# Redesigning a nanobody against the ribonuclease VapC, one substitution at a time

The target is Ribonuclease VapC, from the PVC group of bacteria; the sequence used here may be one domain of it. VapC proteins are typically the toxin half of a toxin–antitoxin pair and act by cutting RNA. The binder is a nanobody, a single antibody domain that meets its target mainly through three loops, CDR1, CDR2 and CDR3.

Every structure and binding effect described here is inferred by computation, not observed in an experiment.

Target sequence: MKLLDTSVLIHLQREWTRDEDGPVHAYLRDHGSEEFSISVITSLEFLEGYAQVAEGERFLEPFPQIEVTRGVARSASRIRRSLRQRGEMIGDFDILIAATALVAGVPLVTDNTQHFERVEGLVMERYR

Starting nanobody: EVQLVESGGGLVQAGGSLRLSCVASGITYKIREEAWYRQPPGNERDWVATILLVVTRYADSVKGRFTVSRDNAKNTLYLQMNSLEPEDTATYYCWDHKRKIWGQGTLVTVSS

Backbone model:
Amino acid sequence: MKLLDTSVLIHLQREWTRDEDGPVHAYLRDHGSEEFSISVITSLEFLEGYAQVAEGERFLEPFPQIEVTRGVARSASRIRRSLRQRGEMIGDFDILIAATALVAGVPLVTDNTQHFERVEGLVMERYR
Amino acid sequence: EVQLVESGGGLVQAGGSLRLSCVASGITYKIREEAWYRQPPGNERDWVATILLVVTRYADSVKGRFTVSRDNAKNTLYLQMNSLEPEDTATYYCWDHKRKIWGQGTLVTVSS
């Protein structure tokens, strides 16, 4: 199982809307035996762009959503403290997504490696 | 005029298998997110499975028993249903997300 970050979901939606066989579709095709999940935080960010939430939720149907548990919150707290002490802060939503991947023990699929590489122990994959 | 036509429903004994088909006509786009839903007698329409490209997801009640797939050359969405139980009795519908259309449904009856 792998976790998709928000930017990957947005790019997938754009490729789908435009009927384009783009890099996200190619990545998913090449990894057809894999399960892909998203954080509820990604759902938050993705659905923000929809006037009718139900339409966005139907697009997200293929992707199981991982909740922000107490374990995820504790992991996010440790990450946030570490990044602050190093002067390397990233956005709070990215911290929660990274914590979700760490607690689940799965790679995060992202093109935003500059931000996420700051998170110790996070395994990343690019979809290019 | 996009149309979705389900077929393959029928009467089957518990423990049996069926394969449902949903043939799409008039679709000109190649990237599809499509789903199976079912409506048990006297109940609401429930989600069963979704496919986007090769990514599939299933309702917990059918996971491990049902498999969704697509044959792009035939514009056909399939639902392979194994180890059928009486609670699987329903009218099964296919759904295309981009056109926001339903098929007419195909009835599956699972006898005990």

Residues are numbered sequentially along each chain.

## The site

The nanobody sits on a surface of VapC built from helices and the loops beside them. Target residues Leu12, Trp16, His25 and Leu28 offer greasy and aromatic surface, as do Phe59, Pro62 and Phe63. Charge surrounds them: acidic Asp19, Glu20, Glu55 and Glu61, and basic Arg29 and Arg58.

In the starting model, CDR1 lies along Asp19, Trp16 and His25. CDR2 covers the stretch from Leu28 to Pro64, and CDR3 reaches Trp16, Glu55 and Arg58. Each mutant below is compared with the incumbent, the best design so far, which is replaced only when a mutant is predicted to do better.

## K98F

Relative to the incumbent, K98F is predicted to bind worse. Lys98, in the binder's CDR3, lies against target Trp16 and its side chain hydrogen-bonds to that residue's backbone. With Phe98 the model finds no placement it trusts. A likely reason is that phenylalanine has neither lysine's charge nor any side-chain group that can hydrogen-bond. Lys98 stays.

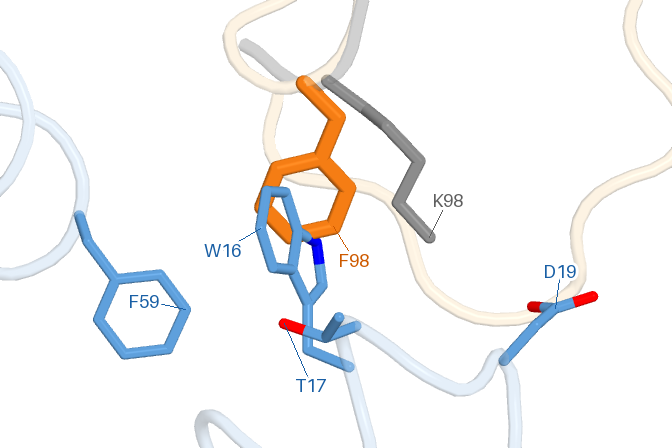
K98F, with the variant laid onto the earlier design's pose: old side chain gray, new one orange, and target residues Trp16, Thr17, Asp19 and Phe59 blue. Dashes in these pictures mark polar contacts in a single prediction; the text follows the consensus of the predictions, so the two can differ.

## K100E

K100E appears to have no effect on predicted binding to the target. Lys100, also in CDR3, forms a salt bridge with target Glu55. Glu100 gives that up and only grazes Arg58, while small shifts occur in CDR2. The opposite charge of Arg58 may offset part of the loss, though the contacts do not settle it. The incumbent keeps Lys100.

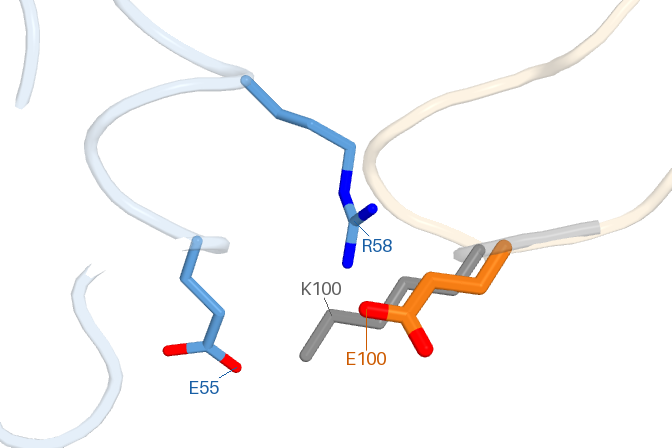
K100E beside target residues Glu55 and Arg58.

## L52Y + H97R

L52Y + H97R, within the binding region of the binder, is predicted to disfavor binding to the target. Leu52 in CDR2 rests on target Pro62 and Phe63; His97 in CDR3 touches Trp16 and Arg58. The mutant has no reliable predicted pose, so neither new side chain can be assigned contacts. Arg97 would bring positive charge towards Arg58, a plausible problem, but the pair cannot be separated here. Neither substitution is kept.

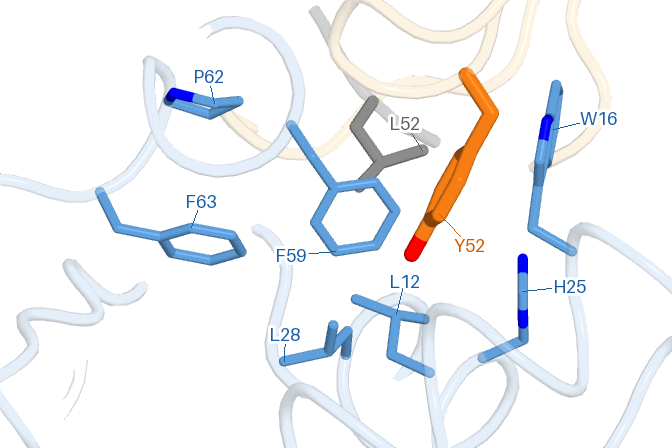
L52Y near target residues Leu12, Trp16, His25, Leu28, Phe59, Pro62 and Phe63.

## K98Y

If K98Y were made, predicted binding of this binder to the target would probably be compromised. The position is again Lys98, with its side-chain hydrogen bond to the backbone of target Trp16. Tyrosine can hydrogen-bond, yet the model still loses confidence in the complex. Tyrosine's rigid, uncharged ring may be a poor stand-in for a flexible, positively charged chain close to Asp19. The incumbent is unchanged.

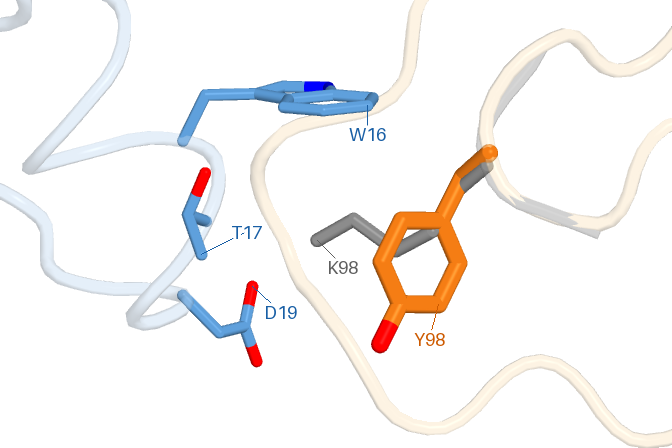
K98Y, with the variant laid onto the earlier design's pose, near target residues Trp16, Thr17 and Asp19.

## R32Q

With R32Q, the binder is a comparable predicted hit to the incumbent. Arg32 in CDR1 makes only slight contact with target Trp16, and Gln32 does the same. Elsewhere, binder Lys98 gains a salt bridge with Asp19, while Val55 loses its contacts with Pro62 and Phe63. A side chain that contributes so little probably has little to lose. Arg32 remains.

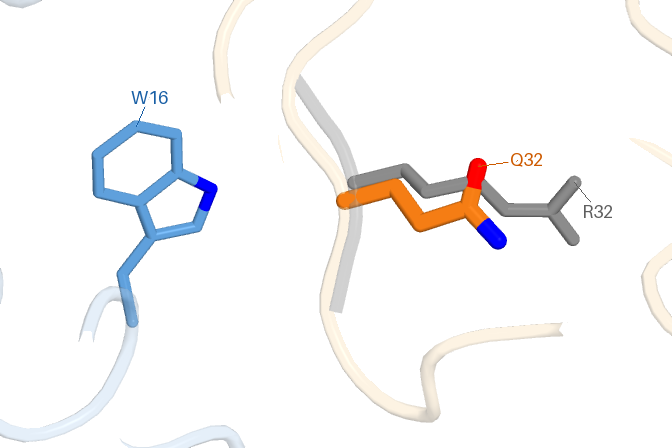
R32Q beside target residue Trp16.

## T50R

Relative to the incumbent, T50R is expected to bind worse, according to the model. Thr50 in CDR2 is a small residue that hydrogen-bonds to target Glu61 and touches Pro62. Arginine's positive charge might look attractive beside Glu61, but the complex is no longer predicted with confidence. The likeliest objection is size, since arginine is far longer than threonine. Thr50 stays.

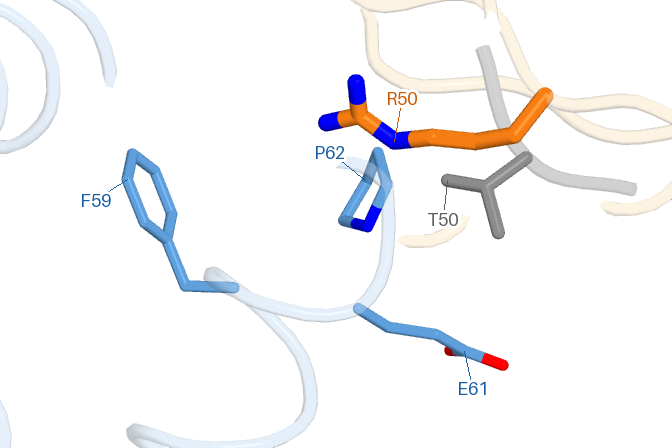
T50R near target residues Phe59, Glu61 and Pro62.

## L52W

L52W appears to impair predicted binding to the target. Leu52 nestles against target Pro62 and Phe63, and replacing it with tryptophan leaves the model without a dependable pose. Tryptophan is also hydrophobic, so its much greater bulk is the more probable difficulty. The incumbent keeps Leu52.

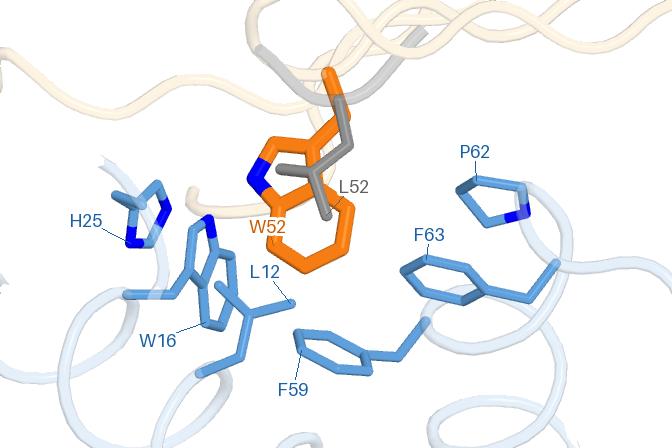
L52W near target residues Leu12, Trp16, His25, Phe59, Pro62 and Phe63.

## T50S + K98N

T50S + K98N, within the binding region, is predicted to disfavor binding to the target. Before the change, Thr50 hydrogen-bonds to target Glu61 and Lys98 to the backbone of Trp16. Afterwards, the predicted pose is too uncertain to read. Serine keeps threonine's hydroxyl, whereas asparagine is shorter than lysine and uncharged, so K98N may be the costlier half; this mutant alone cannot show it. Both substitutions are dropped.

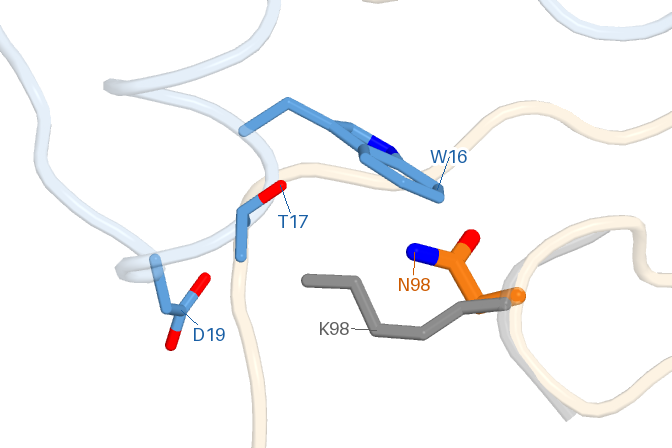
K98N, with the variant laid onto the earlier design's pose, near target residues Trp16, Thr17 and Asp19.

## Y29N

If Y29N were made, predicted binding of this binder to the target would probably be untouched. Tyr29 in CDR1 lies against target Asp19, and the smaller Asn29 scarcely reaches it. Meanwhile binder Lys98 gains a hydrogen bond to the backbone of Thr17, which may make up for the lost contact. Tyr29 remains in the incumbent.

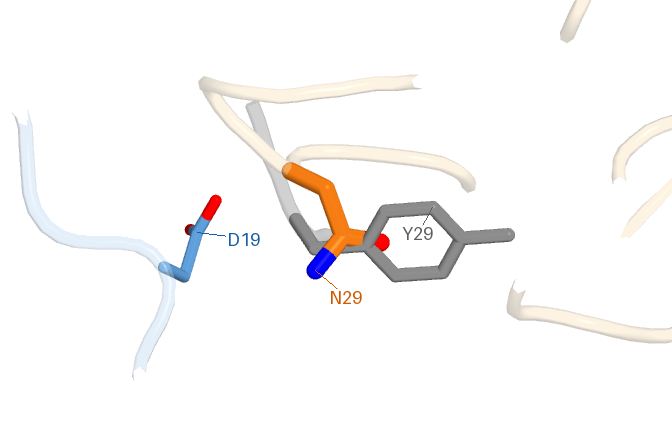
Y29N beside target residue Asp19.

## L53I + V54Y

With L53I + V54Y, the binder is a stronger predicted hit than the incumbent. Both positions are in CDR2. Ile53 keeps the contacts Leu53 had with target His25, Leu28 and Arg29. Residue 54 changes more: Val54 sits on Gly32, while Tyr54 lies against Arg29. A large aromatic side chain can pair well with arginine, which may help, but the two effects are not separated. Both substitutions carry forward in the new incumbent.

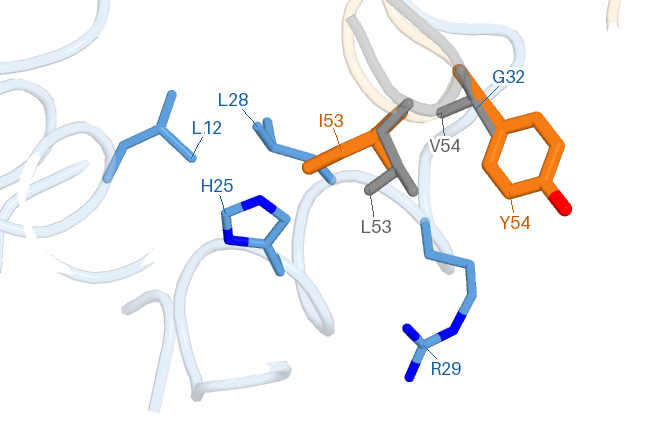
L53I and V54Y near target residues Leu12, His25, Leu28, Arg29 and Gly32.

## H97N

Relative to the incumbent, H97N is predicted to bind much better. In the current incumbent, CDR3 residue His97 touches target Trp16, Glu55 and Arg58; Asn97 keeps only Trp16. Fewer contacts do not explain so large a gain. One possible clue is that binder Glu33 no longer sits close to the like-charged Glu61, so the smaller side chain may let the interface settle more comfortably. H97N joins the incumbent.

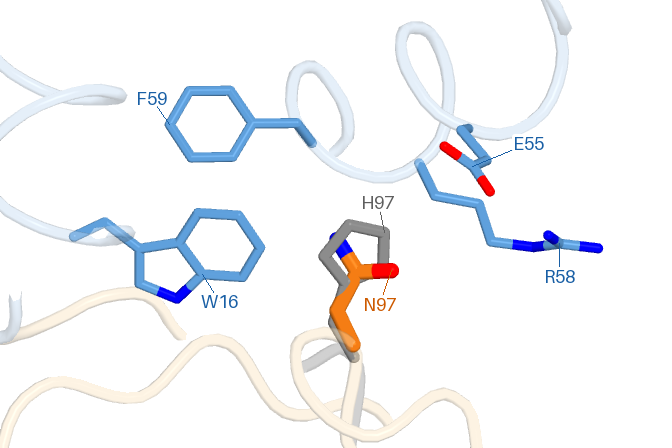
H97N near target residues Trp16, Glu55, Arg58 and Phe59.

## R57W

R57W appears to impair predicted binding to the target severely. Arg57 in CDR2 uses its side chain to hydrogen-bond to the backbone of target Glu61, and it also covers Pro62 and Pro64. With Trp57, no credible pose emerges. Tryptophan could still cover prolines, but it lacks arginine's positive charge, which probably suits the surroundings of Glu61. Arg57 stays.

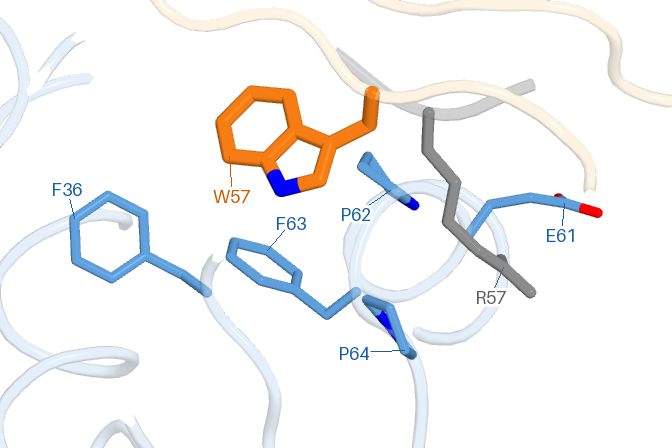
R57W near target residues Phe36, Glu61, Pro62, Phe63 and Pro64.

## E33H

E33H, within the binding region of the binder, is predicted to favor binding to the target. Glu33 in CDR1 touches target Trp16, Phe59 and Pro62, and His33 touches the same three. The only listed loss is a contact between binder Leu52 and Phe59. With the contacts nearly constant, the probable benefit is chemical: a negative charge leaves the neighborhood of Glu61 and an aromatic, polar ring replaces it. E33H is carried forward.

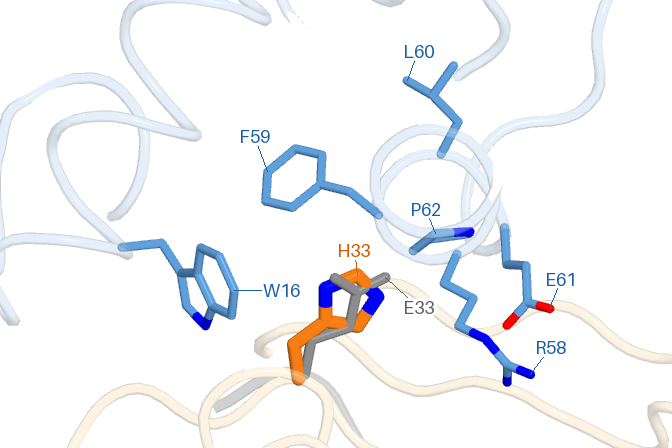
E33H near target residues Trp16, Arg58, Phe59, Leu60, Glu61 and Pro62.

## H33F

If H33F were made, predicted binding of this binder to the target would probably be compromised. Phe33 still meets target Trp16, Phe59 and Pro62, but binder Lys100 loses its packing against Glu55. Since both side chains are aromatic, histidine's polarity is the likely difference, suggesting that a purely greasy ring is less suitable here. His33 is retained.

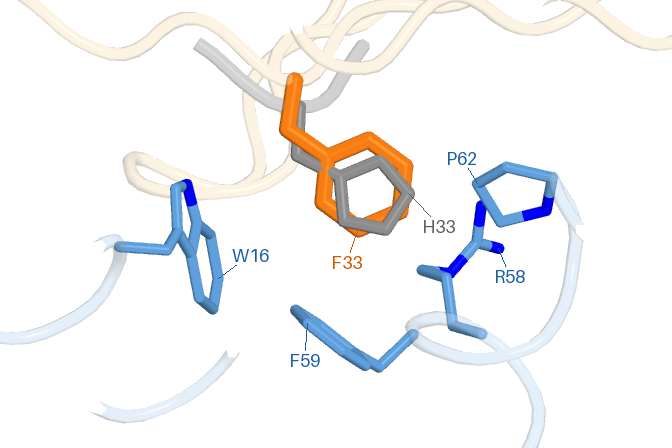
H33F near target residues Trp16, Arg58, Phe59 and Pro62.

## K30A + W95Q

With K30A + W95Q, the binder is a much weaker predicted hit than the incumbent. In CDR1, residue 30 keeps its backbone hydrogen bond to target Asp19 even as alanine. In CDR3, Trp95 lies against Arg58, but Gln95 hardly meets it, and binder Lys98 loses its contacts with Thr17. Losing the broad aromatic surface of Trp95 may matter, as may losing Lys30's charge near Asp19; the pair does not show which counts for more. Neither substitution is kept.

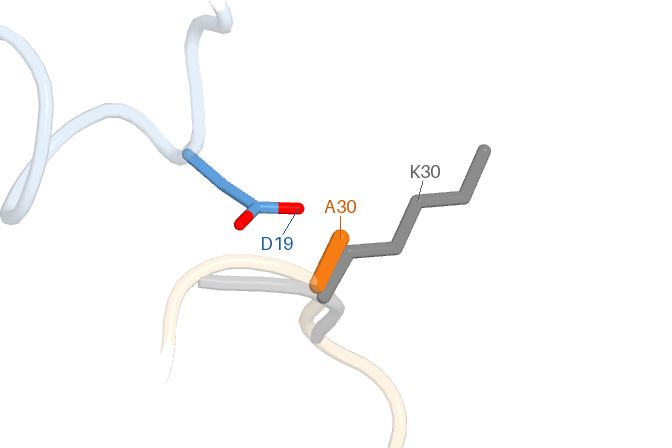
K30A beside target residue Asp19.

## I31F

Relative to the incumbent, I31F is predicted to bind worse. Ile31 in CDR1 touches target Trp16, Asp19, Glu20 and His25, with a backbone hydrogen bond to Asp19. Phe31 adds a backbone hydrogen bond to Trp16 and a contact with Asp21, but no longer packs against Trp16. In CDR2, Ile53 loses Leu28 and Arg29, and Val55 loses Pro62. The larger ring probably disturbs its neighbors more than its new contacts repay. Ile31 stays.

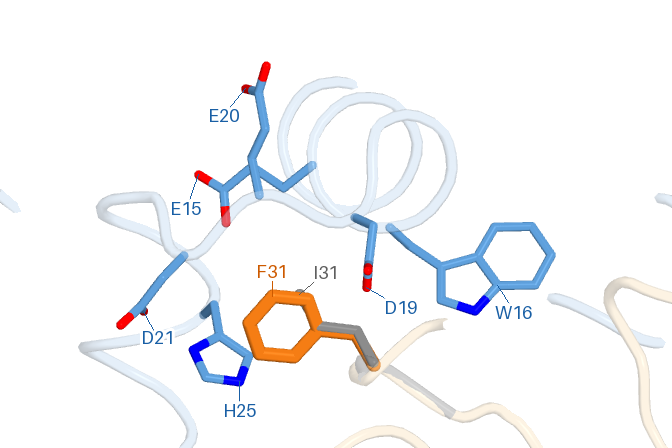
I31F near target residues Glu15, Trp16, Asp19, Glu20, Asp21 and His25.

## The final design

The best design overall is the incumbent carrying L53I, V54Y, H97N and E33H. It is predicted to bind far better than the starting nanobody, with a confidently modelled interface.

Final nanobody: EVQLVESGGGLVQAGGSLRLSCVASGITYKIRHEAWYRQPPGNERDWVATILIYVTRYADSVKGRFTVSRDNAKNTLYLQMNSLEPEDTATYYCWDNKRKIWGQGTLVTVSS

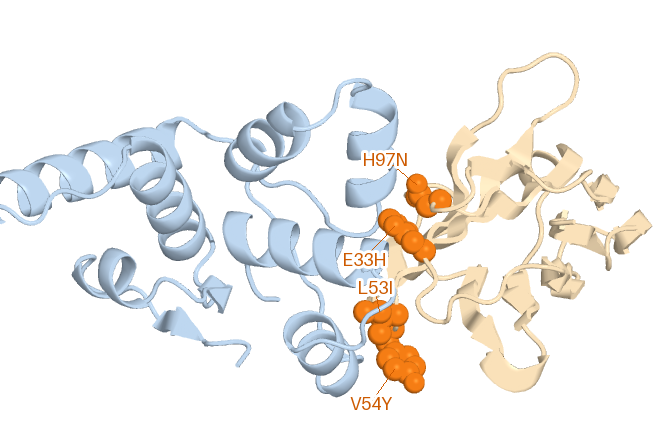
The whole final complex, with the target pale blue, the binder pale orange, and the side chains that differ from the start shown as orange spheres.

## What this target wants from a binder

The predictions favor a binder whose CDR2 fits closely against the stretch from Leu28 to Pro64. Position 52 wants a compact greasy side chain: tryptophan is predicted to fare worse there, and so is tyrosine, although it was tested alongside H97R. Position 50 favors small, polar threonine over long arginine; serine remains unresolved because it came with K98N. Position 57 calls for arginine, which can reach the backbone of Glu61. Isoleucine at 53 with tyrosine at 54 is a favorable pair, but their shares are unknown.

In CDR3, position 98 wants lysine, long, flexible and positively charged. Phenylalanine and tyrosine both fall short in the predictions, and asparagine does no better in its one paired test. Position 97 favors small, polar asparagine over histidine. Tryptophan at 95 looks worth keeping, with the caution that its replacement was tested only together with K30A.

In CDR1, position 33 favors histidine, which is predicted to be better than either acidic glutamate or greasy phenylalanine. Position 31 suits isoleucine better than the larger phenylalanine. Positions 29, 32 and 100 look tolerant of the single changes tried, even where a salt bridge is lost.

The main things to avoid, as the predictions have it, are negative charge close to Glu61, extra bulk in the snug parts of CDR1 and CDR2, and the loss of the positively charged side chains that reach the target's backbone. Counting contacts is not enough: asparagine at 97 touches less than histidine, yet is predicted to be much better.